# Editing a minibinder against a PadR regulator

The target is a Thermoprotei protein containing the N-terminal domain of a PadR transcription regulator.

Target sequence: MRRRKFRETLVVIILSVMAQGETHGYDIIRTIERITLGNVKLSPGTLYPLLFIMRREGLIKVVKIDEAGRKKKVYCLTPKGREYLIKHIPSTIKYLKSLVNFLEDTFNILTAEQS

Starting binder, 65 residues: DVEEFYEAVKALVEKYSGEEGARRFLRILESLKENDFPNMSEEEKMEELRFALDTFQDYLEAENQ

Predicted structure:
């Protein structure tokens, strides 16, 4: 499978984290855990191969900056990466809302049976 | 040279091939050589290998957390 909706959703989320200023691999993992209320602990074995691919596809770039005598690696969106987010965030939201609606319907059915 | 550097990076990644993350890197590294290198200058190849090595080292550091 070259493309899957779950992988596309994860890529959109990772790029969104970068767009909001979280620019190190470790910060990306922590931010995803936080925004998913502790439910998603993205493994380094999933994240770092994706970062490599996203850079190869031109969605991100790596900038090395000097901070207090130490070089830091910063992941930044490219213009192509920003375009990708603008194009794909709406459909990603629609996809996620469709899943939420399905779960809500199931819950309503089950709780109506109890009443 | 590019070939020596590629083989060194590949050997490093293969050392950790018991880990799923390392196996993912290996597949990506092999694809880079087979599908992308033919269209790259020697300088471009070296830059991609440096990036692959740097990214794999970040993976290893994060995995050891």
């Amino acid at each position: 499978m070259r493309r899957r909706k779950f992988r596309e959703t994860l890529v959109v989320i990772i790029l969104s984290v970068m767009a909001q200023g979280e620019t190190h691999g470790y910060d990306i993992i922590r931010t995803i855990e936080r925004i998913t209320l502790g439910n998603v602990k993205l493994s380094p074995g999933t994240l770092y191969p994706l970062l490599f691919i996203m850079r190869r596809e031109g969605l991100i770039k790596v900038v090395k900056i000097d901070e207090a005598g130490r070089k830091k690696k910063v992941y930044c969106l490219t213009p192509k990466g920003r375009e990708y987010l603008i194009k794909h965030i709406p459909s990603t939201i629609k996809y996620l809302k469709s899943l939420v609606n399905f779960l809500e319907d199931t819950f309503n059915i089950l709780t109506a049976e109890q009443s | 040279d590019v070939e020596e550097f590629y083989e060194a990076v590949k050997a490093l990644v293969e050392k950790y091939s018991g880990e799923e993350g390392a196996r993912r890197f290996l597949r990506i590294l092999e694809s880079l050589k087979e599908n992308d290198f033919p269209n790259m200058s020697e300088e471009e190849k070296m830059e991609e290998l440096r990036f692959a090595l740097d990214t794999f080292q970040d993976y290893l550091e994060a995995e050891n957390q």

The site centres on a helical stretch of the target that presents Pro44, Tyr48, Pro49 and Phe52, bordered by positively charged Arg55, Arg56, Lys64 and Lys73. The binder meets it with its second and third helices.

All structures and effects on binding here are computed estimates, not measurements. Each mutant is made from, and compared with, the best design so far, called the template.

## 1. Ile28Val and Phe51Asp

Is this pair of edits beneficial, detrimental or neutral?

Result: Neutral, by prediction, so the template stays. On helix 2, the smaller Val28 keeps target Phe52 and Ile53 but loses Pro49. On helix 3, Asp51 gives up packing against target Phe52 and Val62 and forms a salt bridge to Arg55. New charge pairing may offset the lost packing.

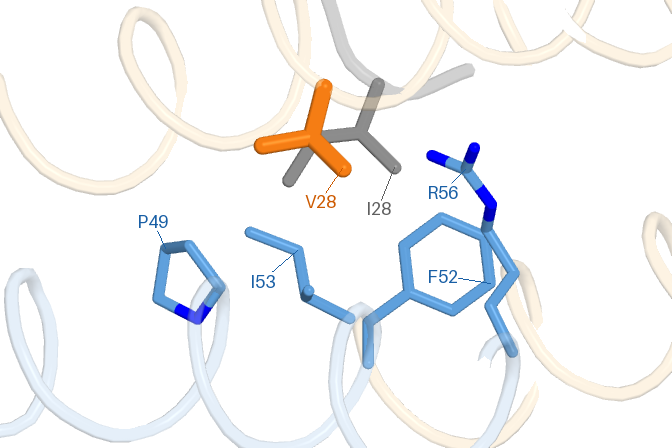
Ile28Val beside target Pro49, Phe52 and Ile53, with the old side chain gray, the new one orange and target residues blue. These views use one predicted model apiece and draw its polar contacts as dashes; the description keeps to bonds found in a majority of the models.

## 2. Arg24Ile and Thr55Asn

Do these edits weaken or strengthen binding?

Result: Neither; predicted binding is steady. Ile24 in helix 2 still rests on target Pro49 but cannot make arginine's hydrogen bonds to Gly45 and Thr46. Asn55 in helix 3 meets target Tyr48 as threonine does. Those hydrogen bonds seem dispensable in this mutant, which is not kept.

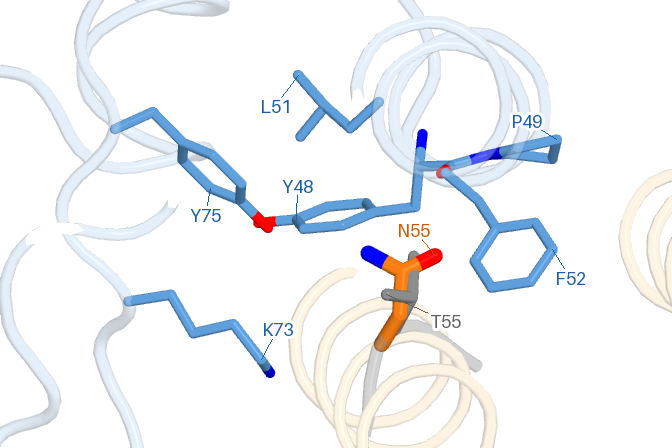
Thr55Asn near target Tyr48, Leu51, Phe52 and Tyr75.

## 3. Phe25Ala and Glu47Pro

Should this mutant be a priority to make?

Result: No; predicted binding falls. In the template, Phe25 of helix 2 lies against target Tyr48 and Pro49, while Glu47 only grazes target Arg55. The mutant cannot be placed reliably. Removing the ring could cost packing, and proline could distort helix 3.

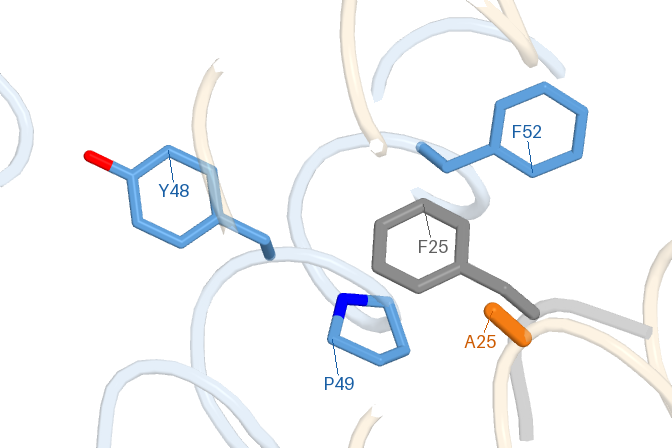
Phe25Ala with target Tyr48, Pro49 and Phe52.

## 4. Arg24Val and Phe25Val

Is this mutant a downgrade from the template?

Result: Yes, a predicted downgrade. Short valines replace the side chains that reach target Gly45, Thr46, Tyr48 and Pro49, and no dependable binding geometry emerges. Valine also favors helices poorly, so adjacent ones may unsettle helix 2.

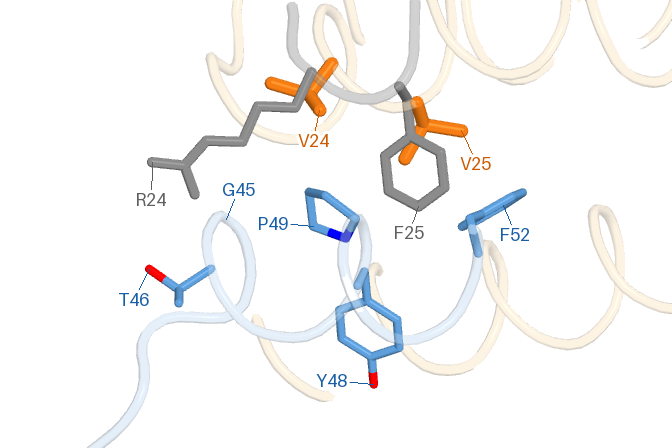
Arg24Val and Phe25Val with target Gly45, Thr46, Tyr48 and Pro49.

## 5. Ile28Leu and Thr55Ile

Which label fits these edits: beneficial, detrimental or neutral?

Result: Beneficial, as modelled. Leu28 preserves the contacts with target Pro49, Phe52 and Ile53. Ile55 keeps target Tyr48 and extends to Leu51 and Tyr75. A better hydrophobic fit is plausible, though either edit could be responsible. This mutant becomes the template.

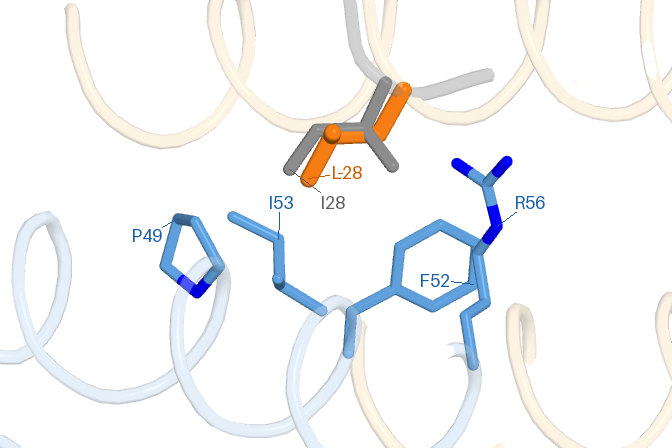
Ile28Leu beside target Pro49, Phe52 and Ile53.

## 6. Gly21Leu and Ile55Leu

Does this pair strengthen or weaken binding?

Result: It greatly weakens predicted binding. Gly21 in helix 2 just brushes target Gly45 and Pro49, whereas Leu21 presses against Gly45. Leu55 keeps isoleucine's partners and adds target Phe52. Binder Arg24 also comes near the like-charged target Arg7. Crowding or repulsion may contribute, but neither edit is isolated.

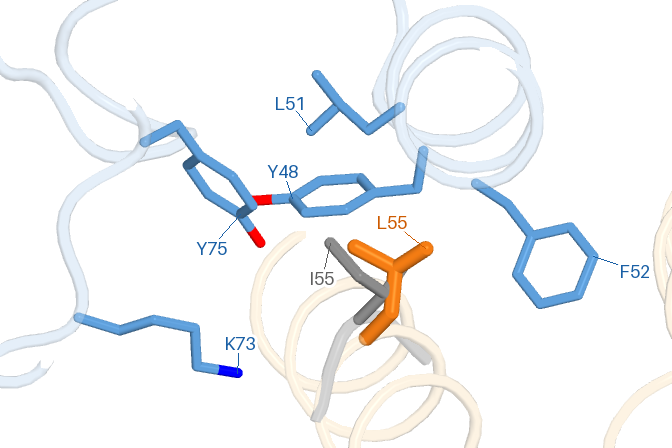
Ile55Leu among target Tyr48, Leu51, Phe52 and Tyr75.

## 7. Glu47Lys and Glu48Ile

Do these edits deserve priority when choosing binders to make?

Result: No; expected binding falls sharply. On the template's helix 3, Glu48 forms a salt bridge with target Arg55, which Glu47 lightly touches. The mutant's placement is uncertain, but removing both acids and adding a positive charge probably suits this basic edge poorly.

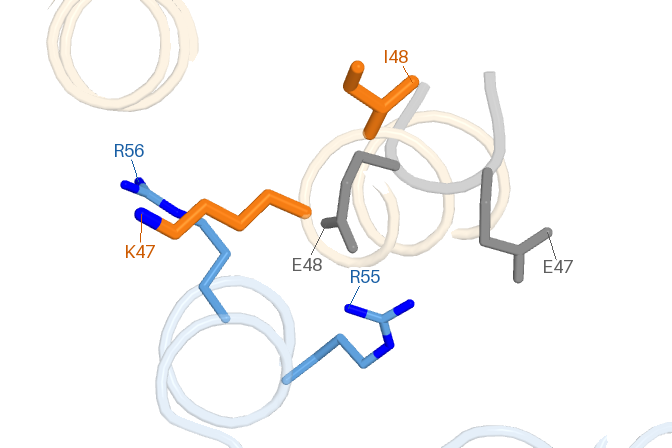
Glu47Lys and Glu48Ile laid onto the earlier design's pose, near target Arg55 and Arg56.

## 8. Phe25Val and Ala62Ile

Should this mutant count as a downgrade?

Result: Yes, it is computed to be worse. Ile62 on helix 3 adds target Tyr26 and Ile29 to alanine's contacts with Pro44 and Tyr48. However, Val25 loses target Tyr48 and scarcely reaches Pro49, and binder Phe51 leaves target Phe52. Gains at the rim may not repay losses at the centre.

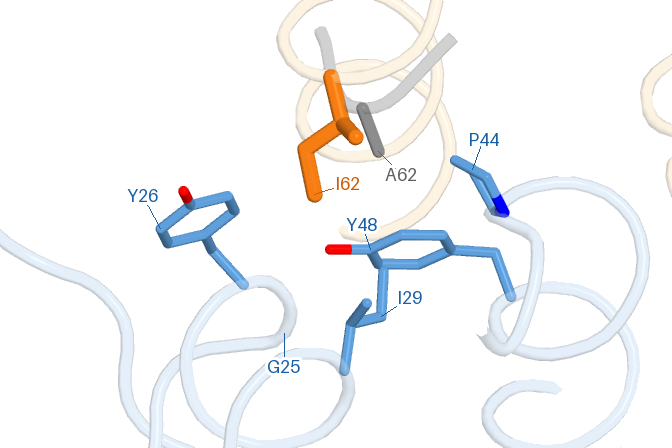
Ala62Ile with target Tyr26, Ile29, Pro44 and Tyr48.

## 9. Phe25Ile and Tyr59Trp

Are these edits beneficial, detrimental or neutral?

Result: Neutral in the prediction, and not carried forward. Trp59 on helix 3 retains target Pro44 and Tyr48 but loses Gly45. Ile25 has as little target contact as valine in the previous mutant, so lost packing at position 25 cannot alone explain that decline.

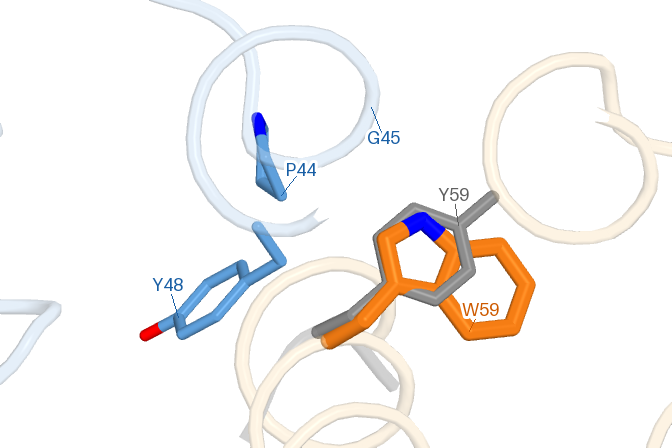
Tyr59Trp beside target Pro44, Gly45 and Tyr48.

## 10. Gly21Tyr and Ile55Glu

Is binding weaker or stronger with these edits?

Result: Far weaker, by prediction. No trustworthy arrangement is available to inspect. Glutamate would put a charge where Ile55 meets target Tyr48, Leu51 and Tyr75, and tyrosine may crowd target Gly45. Both mutants that enlarge Gly21 fare very badly, but both also alter position 55.

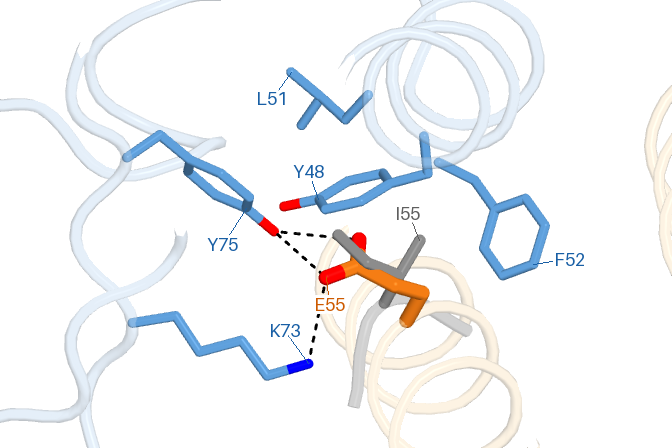
Ile55Glu with target Tyr48, Leu51, Phe52 and Tyr75.

## 11. Val13Met

Is Val13Met worth prioritizing?

Result: Yes; predicted binding rises, and this becomes the template. Position 13 lies in helix 1, where neither residue makes lasting contact with the target, so contacts do not explain the gain. Methionine might improve packing within the binder.

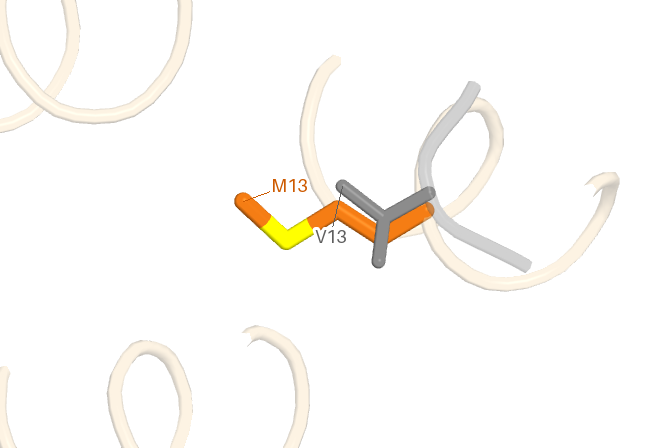
Val13Met, with no target residue close enough to draw.

## 12. Glu19Leu and Phe51Ala

Would this pair be a downgrade from the template?

Result: No, a predicted upgrade, and both edits are kept. Loop position 19 has no stable target contact before or after. Ala51 keeps target Arg55 while giving up Phe52 and Val62. Binder Ile55 now reaches that valine, and binder Glu63 meets target Pro44. Removing the ring may let helix 3 settle differently, though the loop edit could also matter.

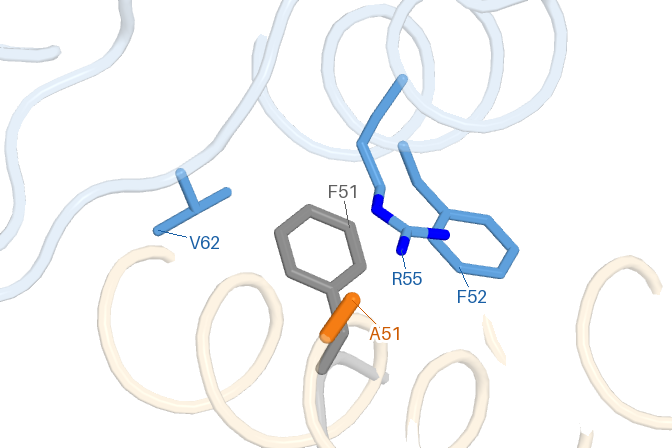
Phe51Ala near target Phe52, Arg55 and Val62.

## 13. Asp36Gln and Glu61Met

Beneficial, detrimental or neutral: which describes this mutant?

Result: Strongly detrimental, as computed. On helix 2, Asp36's salt bridge and packing with target Arg56 give way to a hydrogen bond from glutamine. On helix 3, Met61 loses glutamate's bridge to target Arg70. Charge pairing appears important at one or both positions.

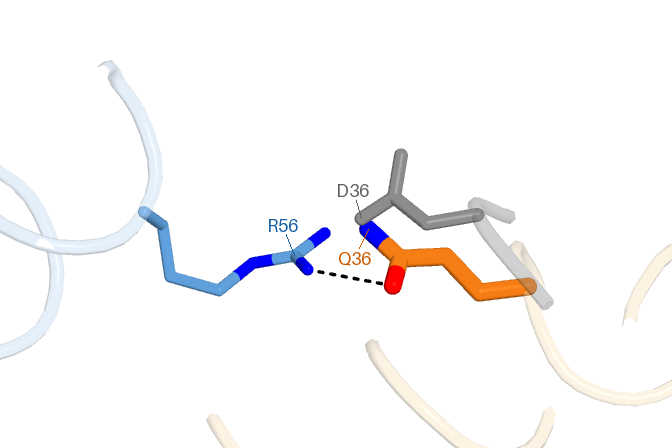
Asp36Gln beside target Arg56.

## 14. Ile55Thr

Does restoring threonine weaken or strengthen binding?

Result: Neither; modelled binding holds, and the template keeps Ile55. Threonine retains target Tyr48 and Phe52, loses Leu51, Val62 and Tyr75, and hydrogen-bonds to Arg55. Nearby salt bridges rearrange, with binder Asp54 taking over target Arg55 from binder Glu48. Polar contacts may compensate, so isoleucine does not look essential here.

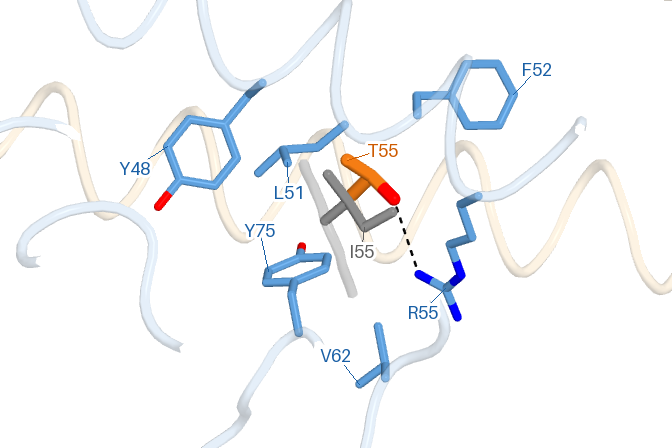
Ile55Thr among target Tyr48, Phe52, Arg55, Val62 and Tyr75.

## 15. Tyr16His and Phe25Met

Should these edits move up the list of binders to make?

Result: There is no particular reason; expected binding is about the same, and the template stays. Position 16 in helix 1 has no regular target partner either way. Met25 keeps target Tyr48 and Pro49 but loses Phe52, suggesting that a flexible hydrophobic chain can stand in for the ring.

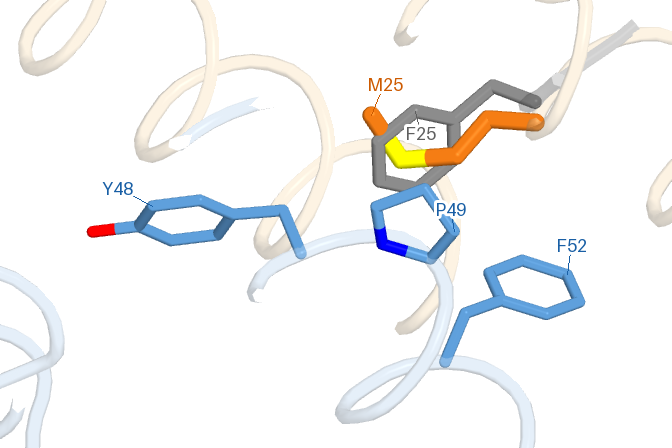
Phe25Met with target Tyr48, Pro49 and Phe52.

## 16. Ser31Glu

Should Ser31Glu be considered a downgrade?

Result: No, the prediction is essentially a lateral move, and the edit is not kept. Neither serine nor glutamate at this helix 2 position engages the target consistently in this comparison.

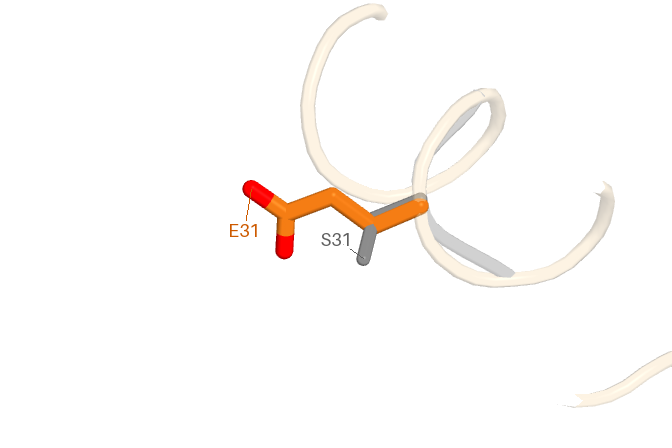
Ser31Glu, with no target residue near enough to show.

## 17. Ser31Glu and Glu48Asn

Is this combination beneficial, detrimental or neutral?

Result: Neutral, as modelled, leaving the template in place. Asn48 trades glutamate's salt bridges with target Arg55 and Arg56 for a hydrogen bond to Arg55. Binder Glu31 now pairs with target Arg56, perhaps making up for the missing acid.

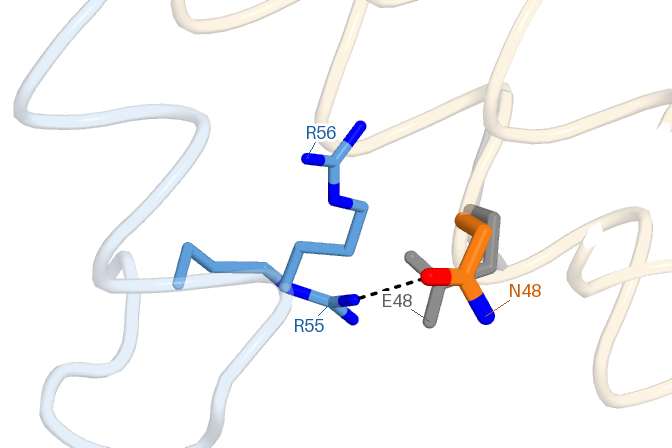
Glu48Asn beside target Arg55 and Arg56.

## The final design and what this target wants

The best design is mutant 12, carrying Val13Met, Glu19Leu, Ile28Leu, Phe51Ala and Thr55Ile. It is predicted to bind far better than the start, with a confidently modelled interface.

Final sequence: DVEEFYEAVKALMEKYSGLEGARRFLRLLESLKENDFPNMSEEEKMEELRAALDIFQDYLEAENQ

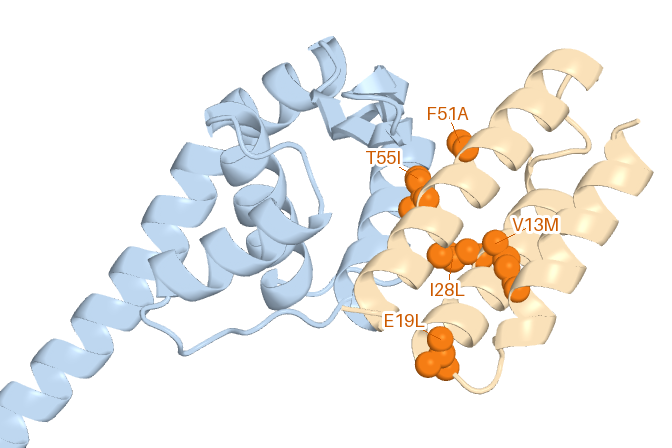
The final complex, with the target pale blue, the binder pale orange and side chains that differ from the start as orange spheres.

The predictions favor a largely hydrophobic centre. Binder Phe25 and Leu28 cover target Tyr48, Pro49, Phe52 and Ile53, while binder Tyr59 and Ala62 lie over target Pro44 and Tyr48. Position 55 accepts isoleucine or threonine, and position 51 needs no ring. Position 25 tolerates methionine or isoleucine in the combinations tried.

Around that centre, they favor acids facing the target's bases: binder Asp36, Glu47 and Glu48 toward target Arg55 and Arg56, and binder Asp54, Asp58 and Glu61 toward target Lys64, Lys73 and Arg70, respectively. Away from the interface, they prefer methionine to valine at binder position 13.

They disfavor binders with bulk at 21, alanine or valine at 25, proline at 47, leucine or glutamate at 55, or acids removed together at 36 and 61 or at 47 and 48. Each warning comes from paired edits, so the blame on any single residue remains uncertain.